# Reading a minibinder interface on a bacterial deaminase

The surface in question combines parts of two helices, a short strand and neighbouring loops, with hydrophobic side chains lying among polar and charged ones. It belongs to a putative cytidine and deoxycytidylate deaminase zinc-binding protein from bacteria, and a 66-residue minibinder covers it with its second and third helices. Every structure and outcome here is computed, and none has been confirmed by experiment.

Target sequence: MTDADLHWLRATFDLARRARGRGDTACGSILVDAGGNLLQEGEDTDITQNDVTAHAELNVVREAARHFGPEVLAAATLYTSTEPCAMCAGAIYWAGVRRVVFGASLARLHDVFGHASDGPALLVPCRDVFERGTQRVEVVGPVLEDEAIHLHGDPPNQPDNPA

Starting binder sequence: SDEVERKLQEAAEYFVAAGIEPQQELPNQIRDYVKELFADSGLSDLELSRKQLEVYRRTQELKAAQ

Predicted structure:
């Protein structure tokens, strides 16, 4: 975990805020090469584009793979404000990206927000997906998790509700 | 702005003419060029990184159009 990692991860938080302000899911992602050069940034556009696959991570790696070759992508790091779901972990893997740094874990987001939500949740840890690949993917996270959680809104104010 | 747009386009045309291999030298040379081109602008490191990416993209698009 380096100062450069914190710099880029915090930049994804700004992208997540923009996505949420637009009405999309609060997630931002940034791909950076081994030399510290920005390769691609992206936000969730799932709601505004009416596209269930338009997560920040998928948007980034789909676009980046059109512009950069496999050697560059294999040495790159994907920074993302929220742990990739299983769909995005697969996209990251197939794009050839081999290092991921994430903010808020899916498990923690579900613990904080999921009980007040009727929507589906896909809680497979991204590490579980990557461990089943034939190529190693380094995962760093959660990082700055309390800050990253708040990108999704204020945690519910209510105490554990008596049932 | 019009000035930022002109600078980005001129940079991309410069790197097309230079013929530098995109996947090895080009990103680093664009980074250095953009830092100089925008030296008096007050841009943050993140903003400079975005300009670098934009020049890279335009360079690649112009090369593909040839």
């Amino acid at each position: 975990m380096t100062d450069a990692d914190l710099h880029w991860l915090r930049a994804t938080f700004d992208l997540a805020r923009r996505a949420r302000g637009r009405g999309d899911t609060a997630c931002g992602s940034i791909l950076v090469d081994a030399g510290g050069n920005l390769l691609q940034e992206g936000e969730d556009t799932d709601i505004t584009q009416n596209d269930v696959t338009a997560h920040a991570e998928l948007n980034v790696v789909r676009e980046a793979a059109r512009h950069f070759g496999p050697e560059v992508l294999a040495a790159a790091t994907l920074y993302t404000s929220t742990e990739p779901c299983a769909m995005c972990a697969g996209a990251i893997y197939w794009a050839g990206v081999r290092r991921v740094v994430f903010g808020a874990s899916l498990a923690r987001l579900h613990d904080v927000f999921g009980h007040a939500s009727d929507g589906p949740a896909l809680l497979v840890p991204c590490r579980d997906v990557f461990e089943r690949g034939t190529q190693r993917v380094e995962v760093v996270g959660p990082v700055l998790e309390d800050e990253a959680i708040h990108l999704h809104g204020d945690p519910p104010n209510q105490p554990d509700n008596p049932a | 702005s019009d000035e930022v747009e002109r600078k980005l386009q001129e940079a991309a045309e410069y790197f097309v003419a230079a013929g530098i291999e995109p996947q090895q030298e080009l990103p680093n040379q664009i980074r250095d060029y953009v830092k100089e081109l925008f030296a008096d602008s007050g841009l943050s490191d993140l903003e400079l990184s975005r300009k670098q990416l934009e020049v890279y993209r335009r360079t690649q698009e112009l090369k593909a159009a040839q």

Each mutant makes one replacement in the binder and is compared with the best design so far, initially the starting sequence.

## 1. Q52H

Q: Binder Gln52, in helix 3, hydrogen-bonds to target Asn37 and rests against it. Is Q52H predicted to be good or bad for binding?

A: Bad. Histidine still touches that loop residue but loses the hydrogen bond, perhaps because its ring cannot aim as freely as glutamine's amide.

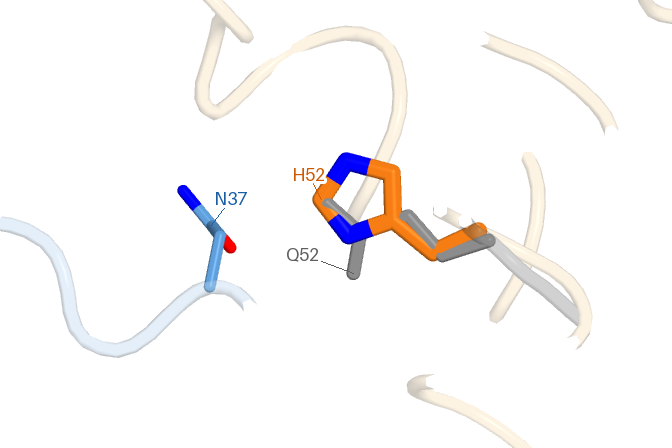
Q52H beside target Asn37, with the old side chain gray, the new one orange and target residues blue. In every panel, a dashed line is a polar contact in that particular model; only those that persist from model to model count as bonds in the text.

## 2. Y56E

Q: Binder Tyr56, in helix 3, leans on target Phe68. After Y56E, does the modelled binder bind more or less avidly?

A: Less avidly, it seems, and its placement becomes uncertain. A carboxylate is probably a poor neighbour for a phenyl ring.

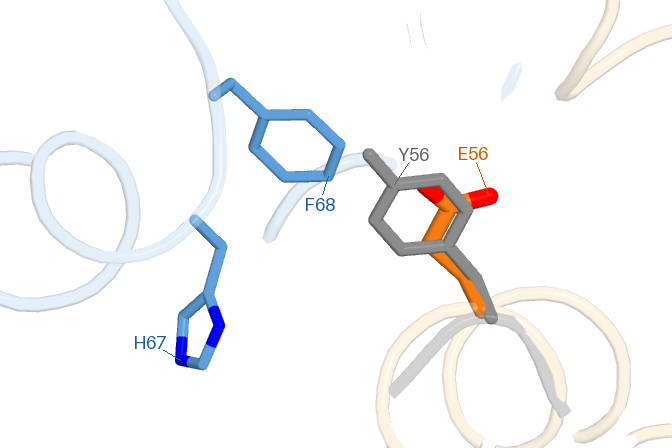
Y56E with target His67 and Phe68.

## 3. R31K

Q: Binder Arg31, in helix 2, hydrogen-bonds to target Asn37. Should I expect R31K to boost binding?

A: No, expect a decline. No reliable binding arrangement emerges. Lysine keeps the charge, so arginine's reach and multiple hydrogen-bond donors may be what matter.

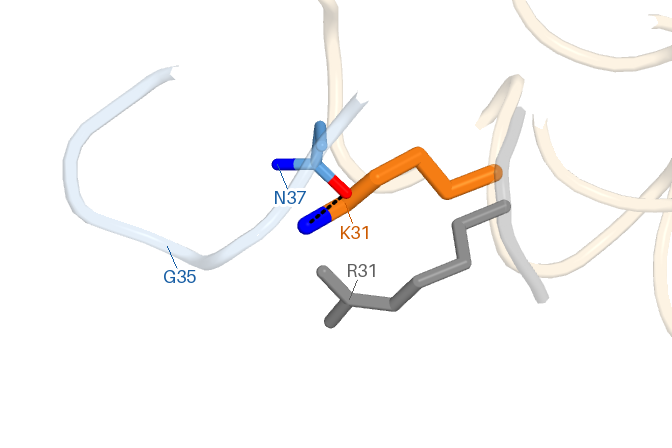
R31K with target Gly35 and Asn37.

## 4. L46A

Q: Binder Leu46, in helix 3, sits against Ala11 on a target helix. Is the predicted effect of L46A on affinity positive, negative, or null?

A: Strongly negative, with no dependable docking. Two alanines likely cannot fill the space between these helices.

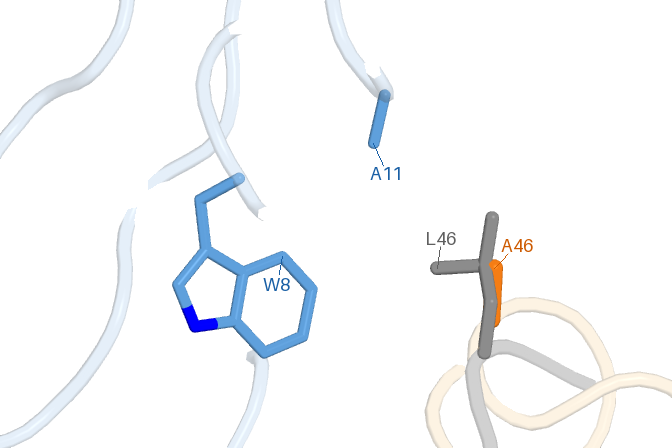
L46A with target Trp8 and Ala11.

## 5. L53T

Q: Binder Leu53, in helix 3, nestles against target Leu38 and Leu39. Good or bad for predicted binding: L53T?

A: Bad, and the binder's position is left in doubt. Threonine is shorter and partly polar, so it probably covers the two leucines poorly.

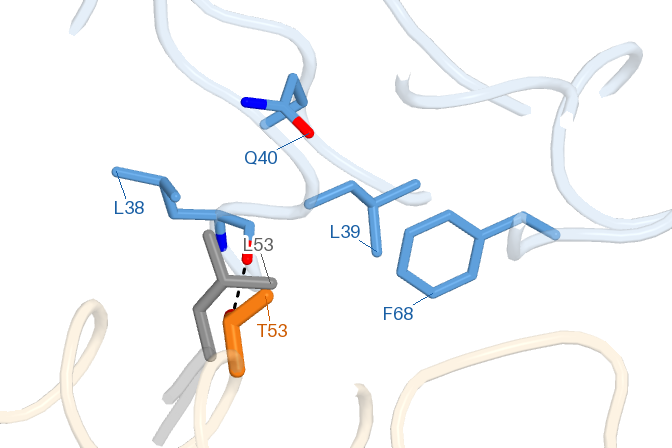
L53T with target Leu38, Leu39, Gln40 and Phe68.

## 6. Q52Y

Q: Binder Gln52 still has its hydrogen bond to target Asn37. After Q52Y, is binding predicted to be more or less avid?

A: Much less avid, and the complex cannot be modelled with confidence. Both rings tried here fare worse than glutamine, suggesting that a slim, flexible side chain suits this loop.

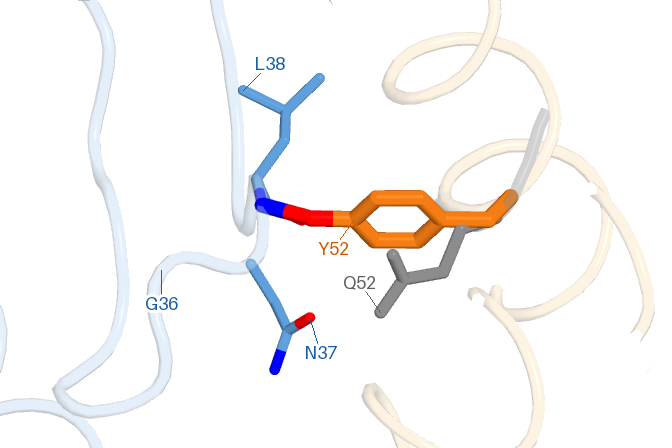
Q52Y with target Gly36, Asn37 and Leu38.

## 7. L53H

Q: Binder Leu53 faces target Leu38 and Leu39. Should I expect L53H to boost binding?

A: No, expect a steep decline, with no trustworthy placement. Histidine, like threonine, brings polar atoms to a greasy patch, and its flat ring may fit badly too.

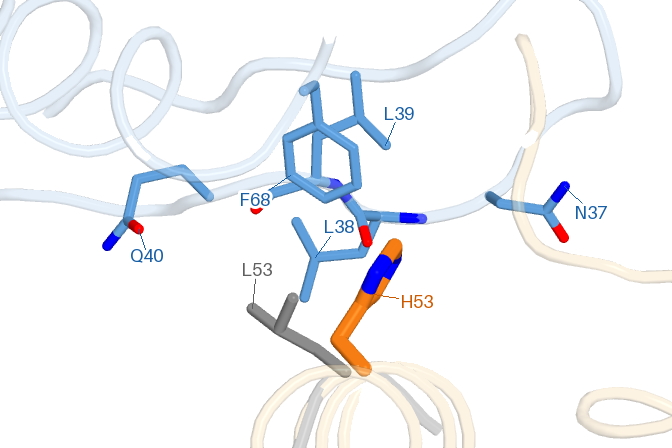
L53H laid onto the earlier design's pose, with target Asn37, Leu38, Leu39, Gln40 and Phe68.

## 8. N28T

Q: Binder Asn28, in helix 2, also hydrogen-bonds to target Asn37. Is the computed effect of N28T on affinity positive, negative, or null?

A: Negative, and the docking turns uncertain. Threonine's hydroxyl lies closer to the backbone than asparagine's amide and may fall short of its partner.

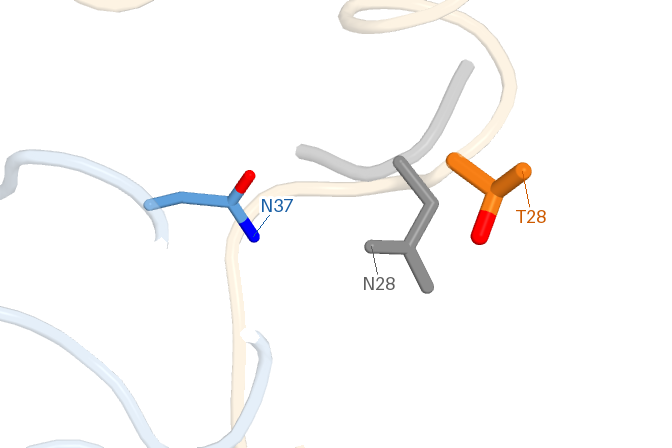
N28T beside target Asn37.

## 9. Q60E

Q: Binder Gln60, in helix 3, only grazes target His67. Is Q60E predicted to be good or bad for binding?

A: Good. Glutamate lies against the histidine and forms a hydrogen bond, plausibly because a carboxylate is a stronger acceptor than an amide. Q60E joins the best design so far.

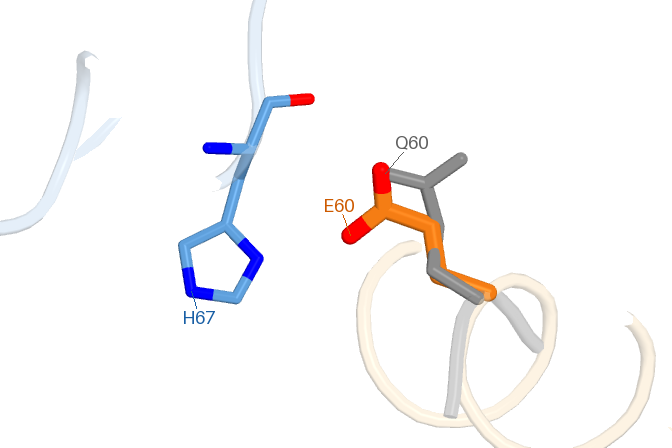
Q60E beside target His67.

## 10. E60R

Q: Binder Glu60 now touches and hydrogen-bonds to target His67. After E60R, does the modelled binder bind more or less avidly?

A: Less avidly, it seems. Arginine keeps the contact but bonds to the histidine's backbone instead. An acid may suit this spot better than a positive charge, and Glu60 stays.

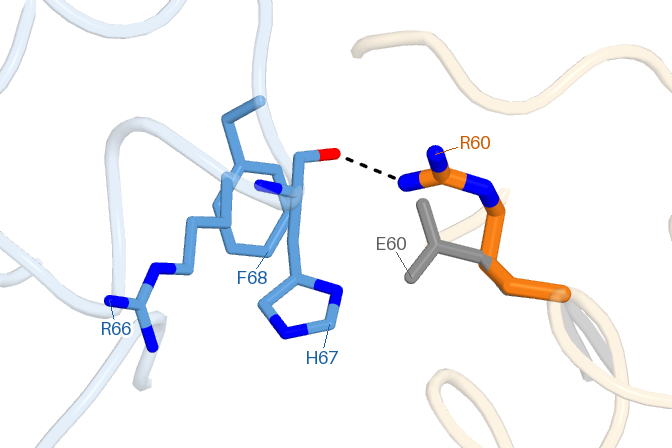
E60R with target Arg66, His67 and Phe68.

## 11. Y56I

Q: Binder Tyr56 rests on target Phe68. Should I expect Y56I to boost binding?

A: No, a decline is likely. Isoleucine still meets the target's ring, so the contacts do not explain the loss. Being hydrophobic is evidently not enough.

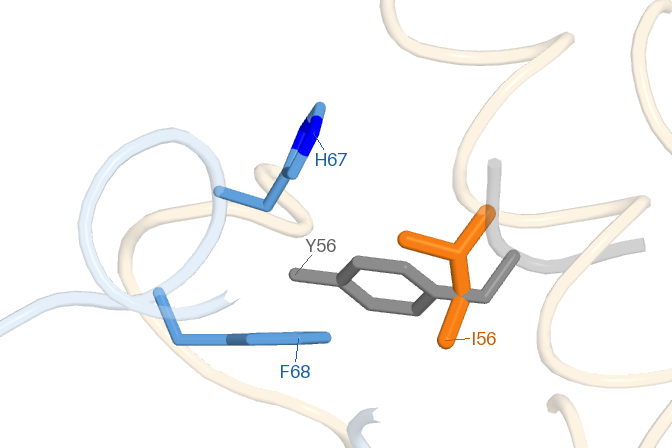
Y56I with target His67 and Phe68.

## 12. R50I

Q: Binder Arg50, in helix 3, touches target Glu41 and forms a salt bridge with it, while lying near the like-charged target Arg18. Is the predicted effect of R50I on affinity positive, negative, or null?

A: Strongly negative. Isoleucine contacts target Leu38 and Glu41, but the salt bridge is gone and the binder shifts. Binder Leu46 gains target Leu15, while binder Asn28, Arg31 and Glu60 each lose a hydrogen bond. The charge pair probably holds the whole binder in register.

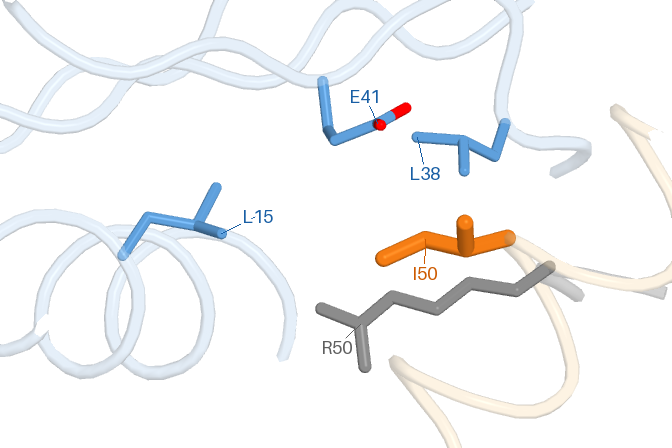
R50I with target Leu15, Leu38 and Glu41.

## 13. S49D

Q: Binder Ser49, in helix 3, touches target Leu38. Good or bad for predicted binding: S49D?

A: Bad. Aspartate reaches target Trp8 as well as Leu38, but binder Leu46 loses target Ala11. A charge among these hydrophobic residues may be costly and nudge the helix away.

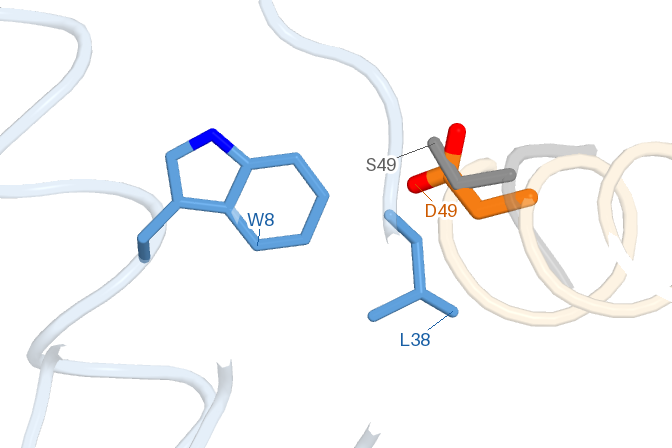
S49D with target Trp8 and Leu38.

## 14. R31K with Glu60 in place

Q: Binder Arg31 now hydrogen-bonds to target Asn37 and the backbone of target Gly35. After R31K in this background, is binding predicted to be more or less avid?

A: Much less avid. Lysine makes neither bond and hardly reaches target Asn37, which also loses its bond to binder Asn28. Arginine's broad tip seems to support a small network around the loop.

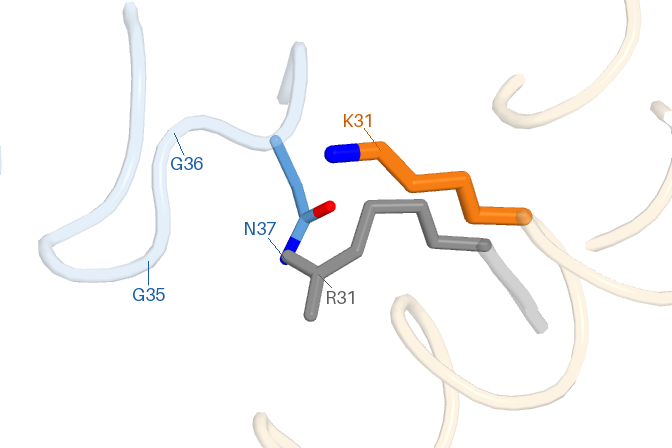
R31K with target Gly35, Gly36 and Asn37.

## 15. R57M

Q: Binder Arg57, in helix 3, hydrogen-bonds to target Gln40 and the Leu39 backbone, forms a salt bridge with target Glu63 and touches target His67. Should I expect R57M to boost binding?

A: Yes, a boost is likely. Methionine gives up those polar links and settles against target His67 and Phe68. Binder Gln52 gains a hydrogen bond to the target's Leu38 backbone, while binder Glu60 loses its bond to target His67. A flexible, nonpolar chain may suit the two rings better than a charge that must shed water. R57M is carried forward.

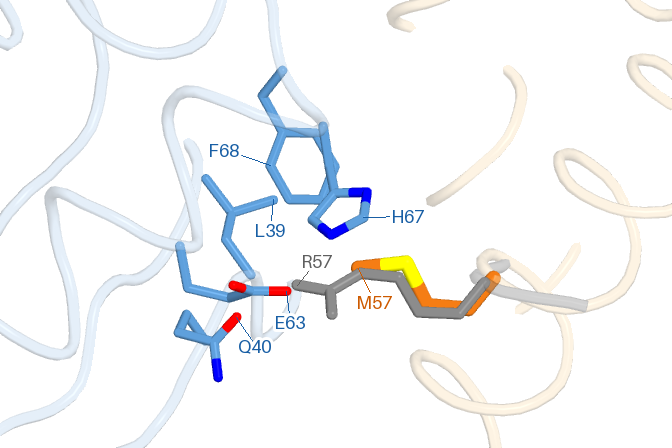
R57M with target Leu39, Gln40, Glu63, His67 and Phe68.

## 16. P27L

Q: Binder Pro27, in helix 2, rests against target Asn37. Is the computed effect of P27L on affinity positive, negative, or null?

A: Strongly positive. Leucine reaches target Leu39, Phe68 and Val72, apparently filling a hydrophobic patch that proline leaves open. Binder Gln23 also gains contact with target Phe68 and hydrogen bonds to the target backbone at His67 and Gly69, though binder Arg31 loses its bond to target Asn37. P27L joins the best design so far.

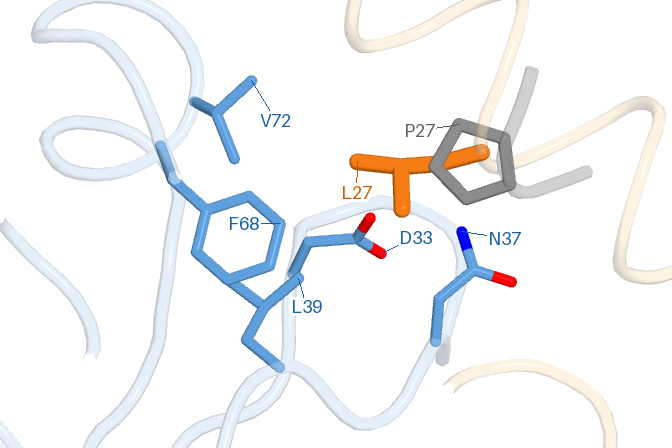
P27L with target Asp33, Asn37, Leu39, Phe68 and Val72.

## 17. Q23I

Q: Binder Gln23, in helix 2, makes those backbone bonds and touches target Phe68 and Val72. Is Q23I predicted to be good or bad for binding?

A: Bad. Isoleucine keeps only target Val72, and binder Leu27 loses all three hydrophobic partners. Binder Arg31 and Gln52 regain bonds to target Asn37, and binder Arg50 packs against target Glu41, without making up the loss. Glutamine's amide probably holds this helix where the leucine can engage.

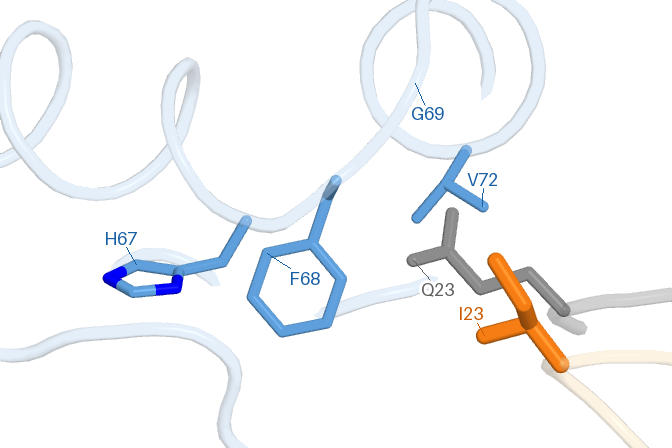
Q23I with target His67, Phe68, Gly69 and Val72.

## 18. Y56N

Q: Binder Tyr56 still lies against target Phe68. After Y56N, does the modelled binder bind more or less avidly?

A: Apparently neither; binding looks about the same, although asparagine scarcely meets the ring. With binder Leu27 and Met57 now covering target Phe68, tyrosine may be dispensable, but the earlier replacements here had a different background, so that remains a guess. Tyr56 stays.

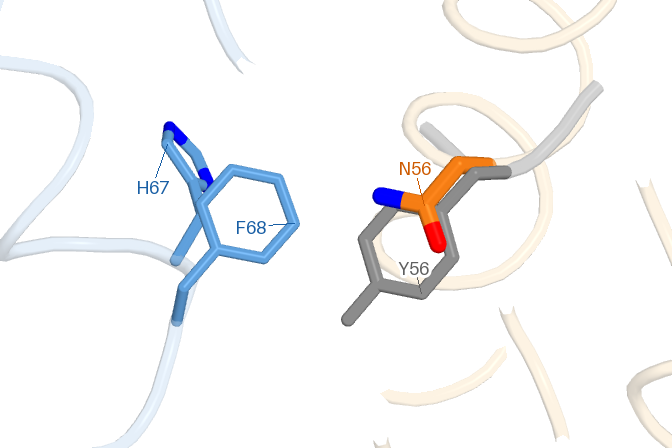
Y56N with target His67 and Phe68.

## 19. Q24N

Q: Binder Gln24, in helix 2, touches and hydrogen-bonds to target Asp33. Should I expect Q24N to boost binding?

A: No, expect little change. The shorter asparagine loses that bond and just brushes target Val72, while binder Leu27 trades target Val72 for Asn37. The bond seems to contribute little, and Gln24 stays.

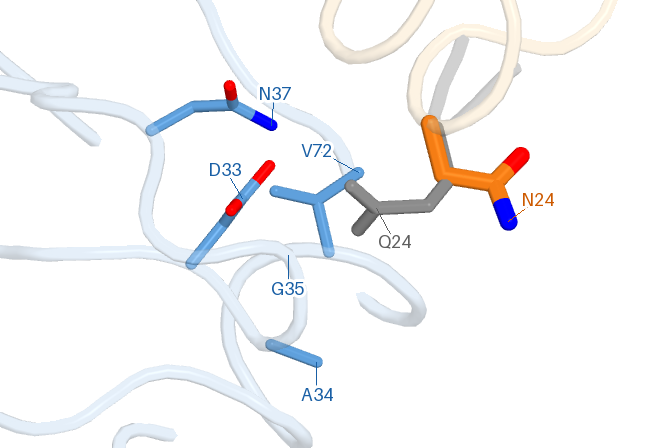
Q24N with target Asp33, Ala34, Gly35, Asn37 and Val72.

## What this target wants

The best design overall is P27L+R57M+Q60E. It is predicted to bind far better than the start, with a confidently modelled interface.

Final binder sequence: SDEVERKLQEAAEYFVAAGIEPQQELLNQIRDYVKELFADSGLSDLELSRKQLEVYMRTEELKAAQ

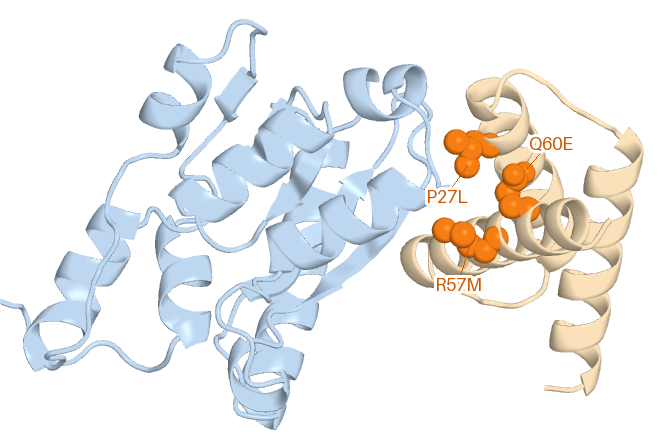
The final complex, with the target pale blue, the binder pale orange and the side chains that differ from the start as orange spheres.

The predictions favor nonpolar side chains over the target's hydrophobic patches: binder Leu27 on target Leu39, Phe68 and Val72, binder Met57 on target His67 and Phe68, binder Leu53 on target Leu38 and Leu39, and binder Leu46 on target Ala11.

They also favor particular polar partners. Binder Arg50 pairs with target Glu41, binder Gln23 bonds to the target backbone at His67 and Gly69, and binder Asn28 and Arg31 hold the target's Gly35 to Asn37 loop. Glutamate is preferred at binder position 60, though that was tested only before R57M removed its hydrogen bond. Binder positions 24 and 56 both tolerate asparagine in the final background.

In the binder, the predictions argue against shrinking Leu46, putting polar groups at 53, rings at 52 or an acid at 49, swapping Arg31 for lysine, and trading Gln23 or Arg50 for isoleucine.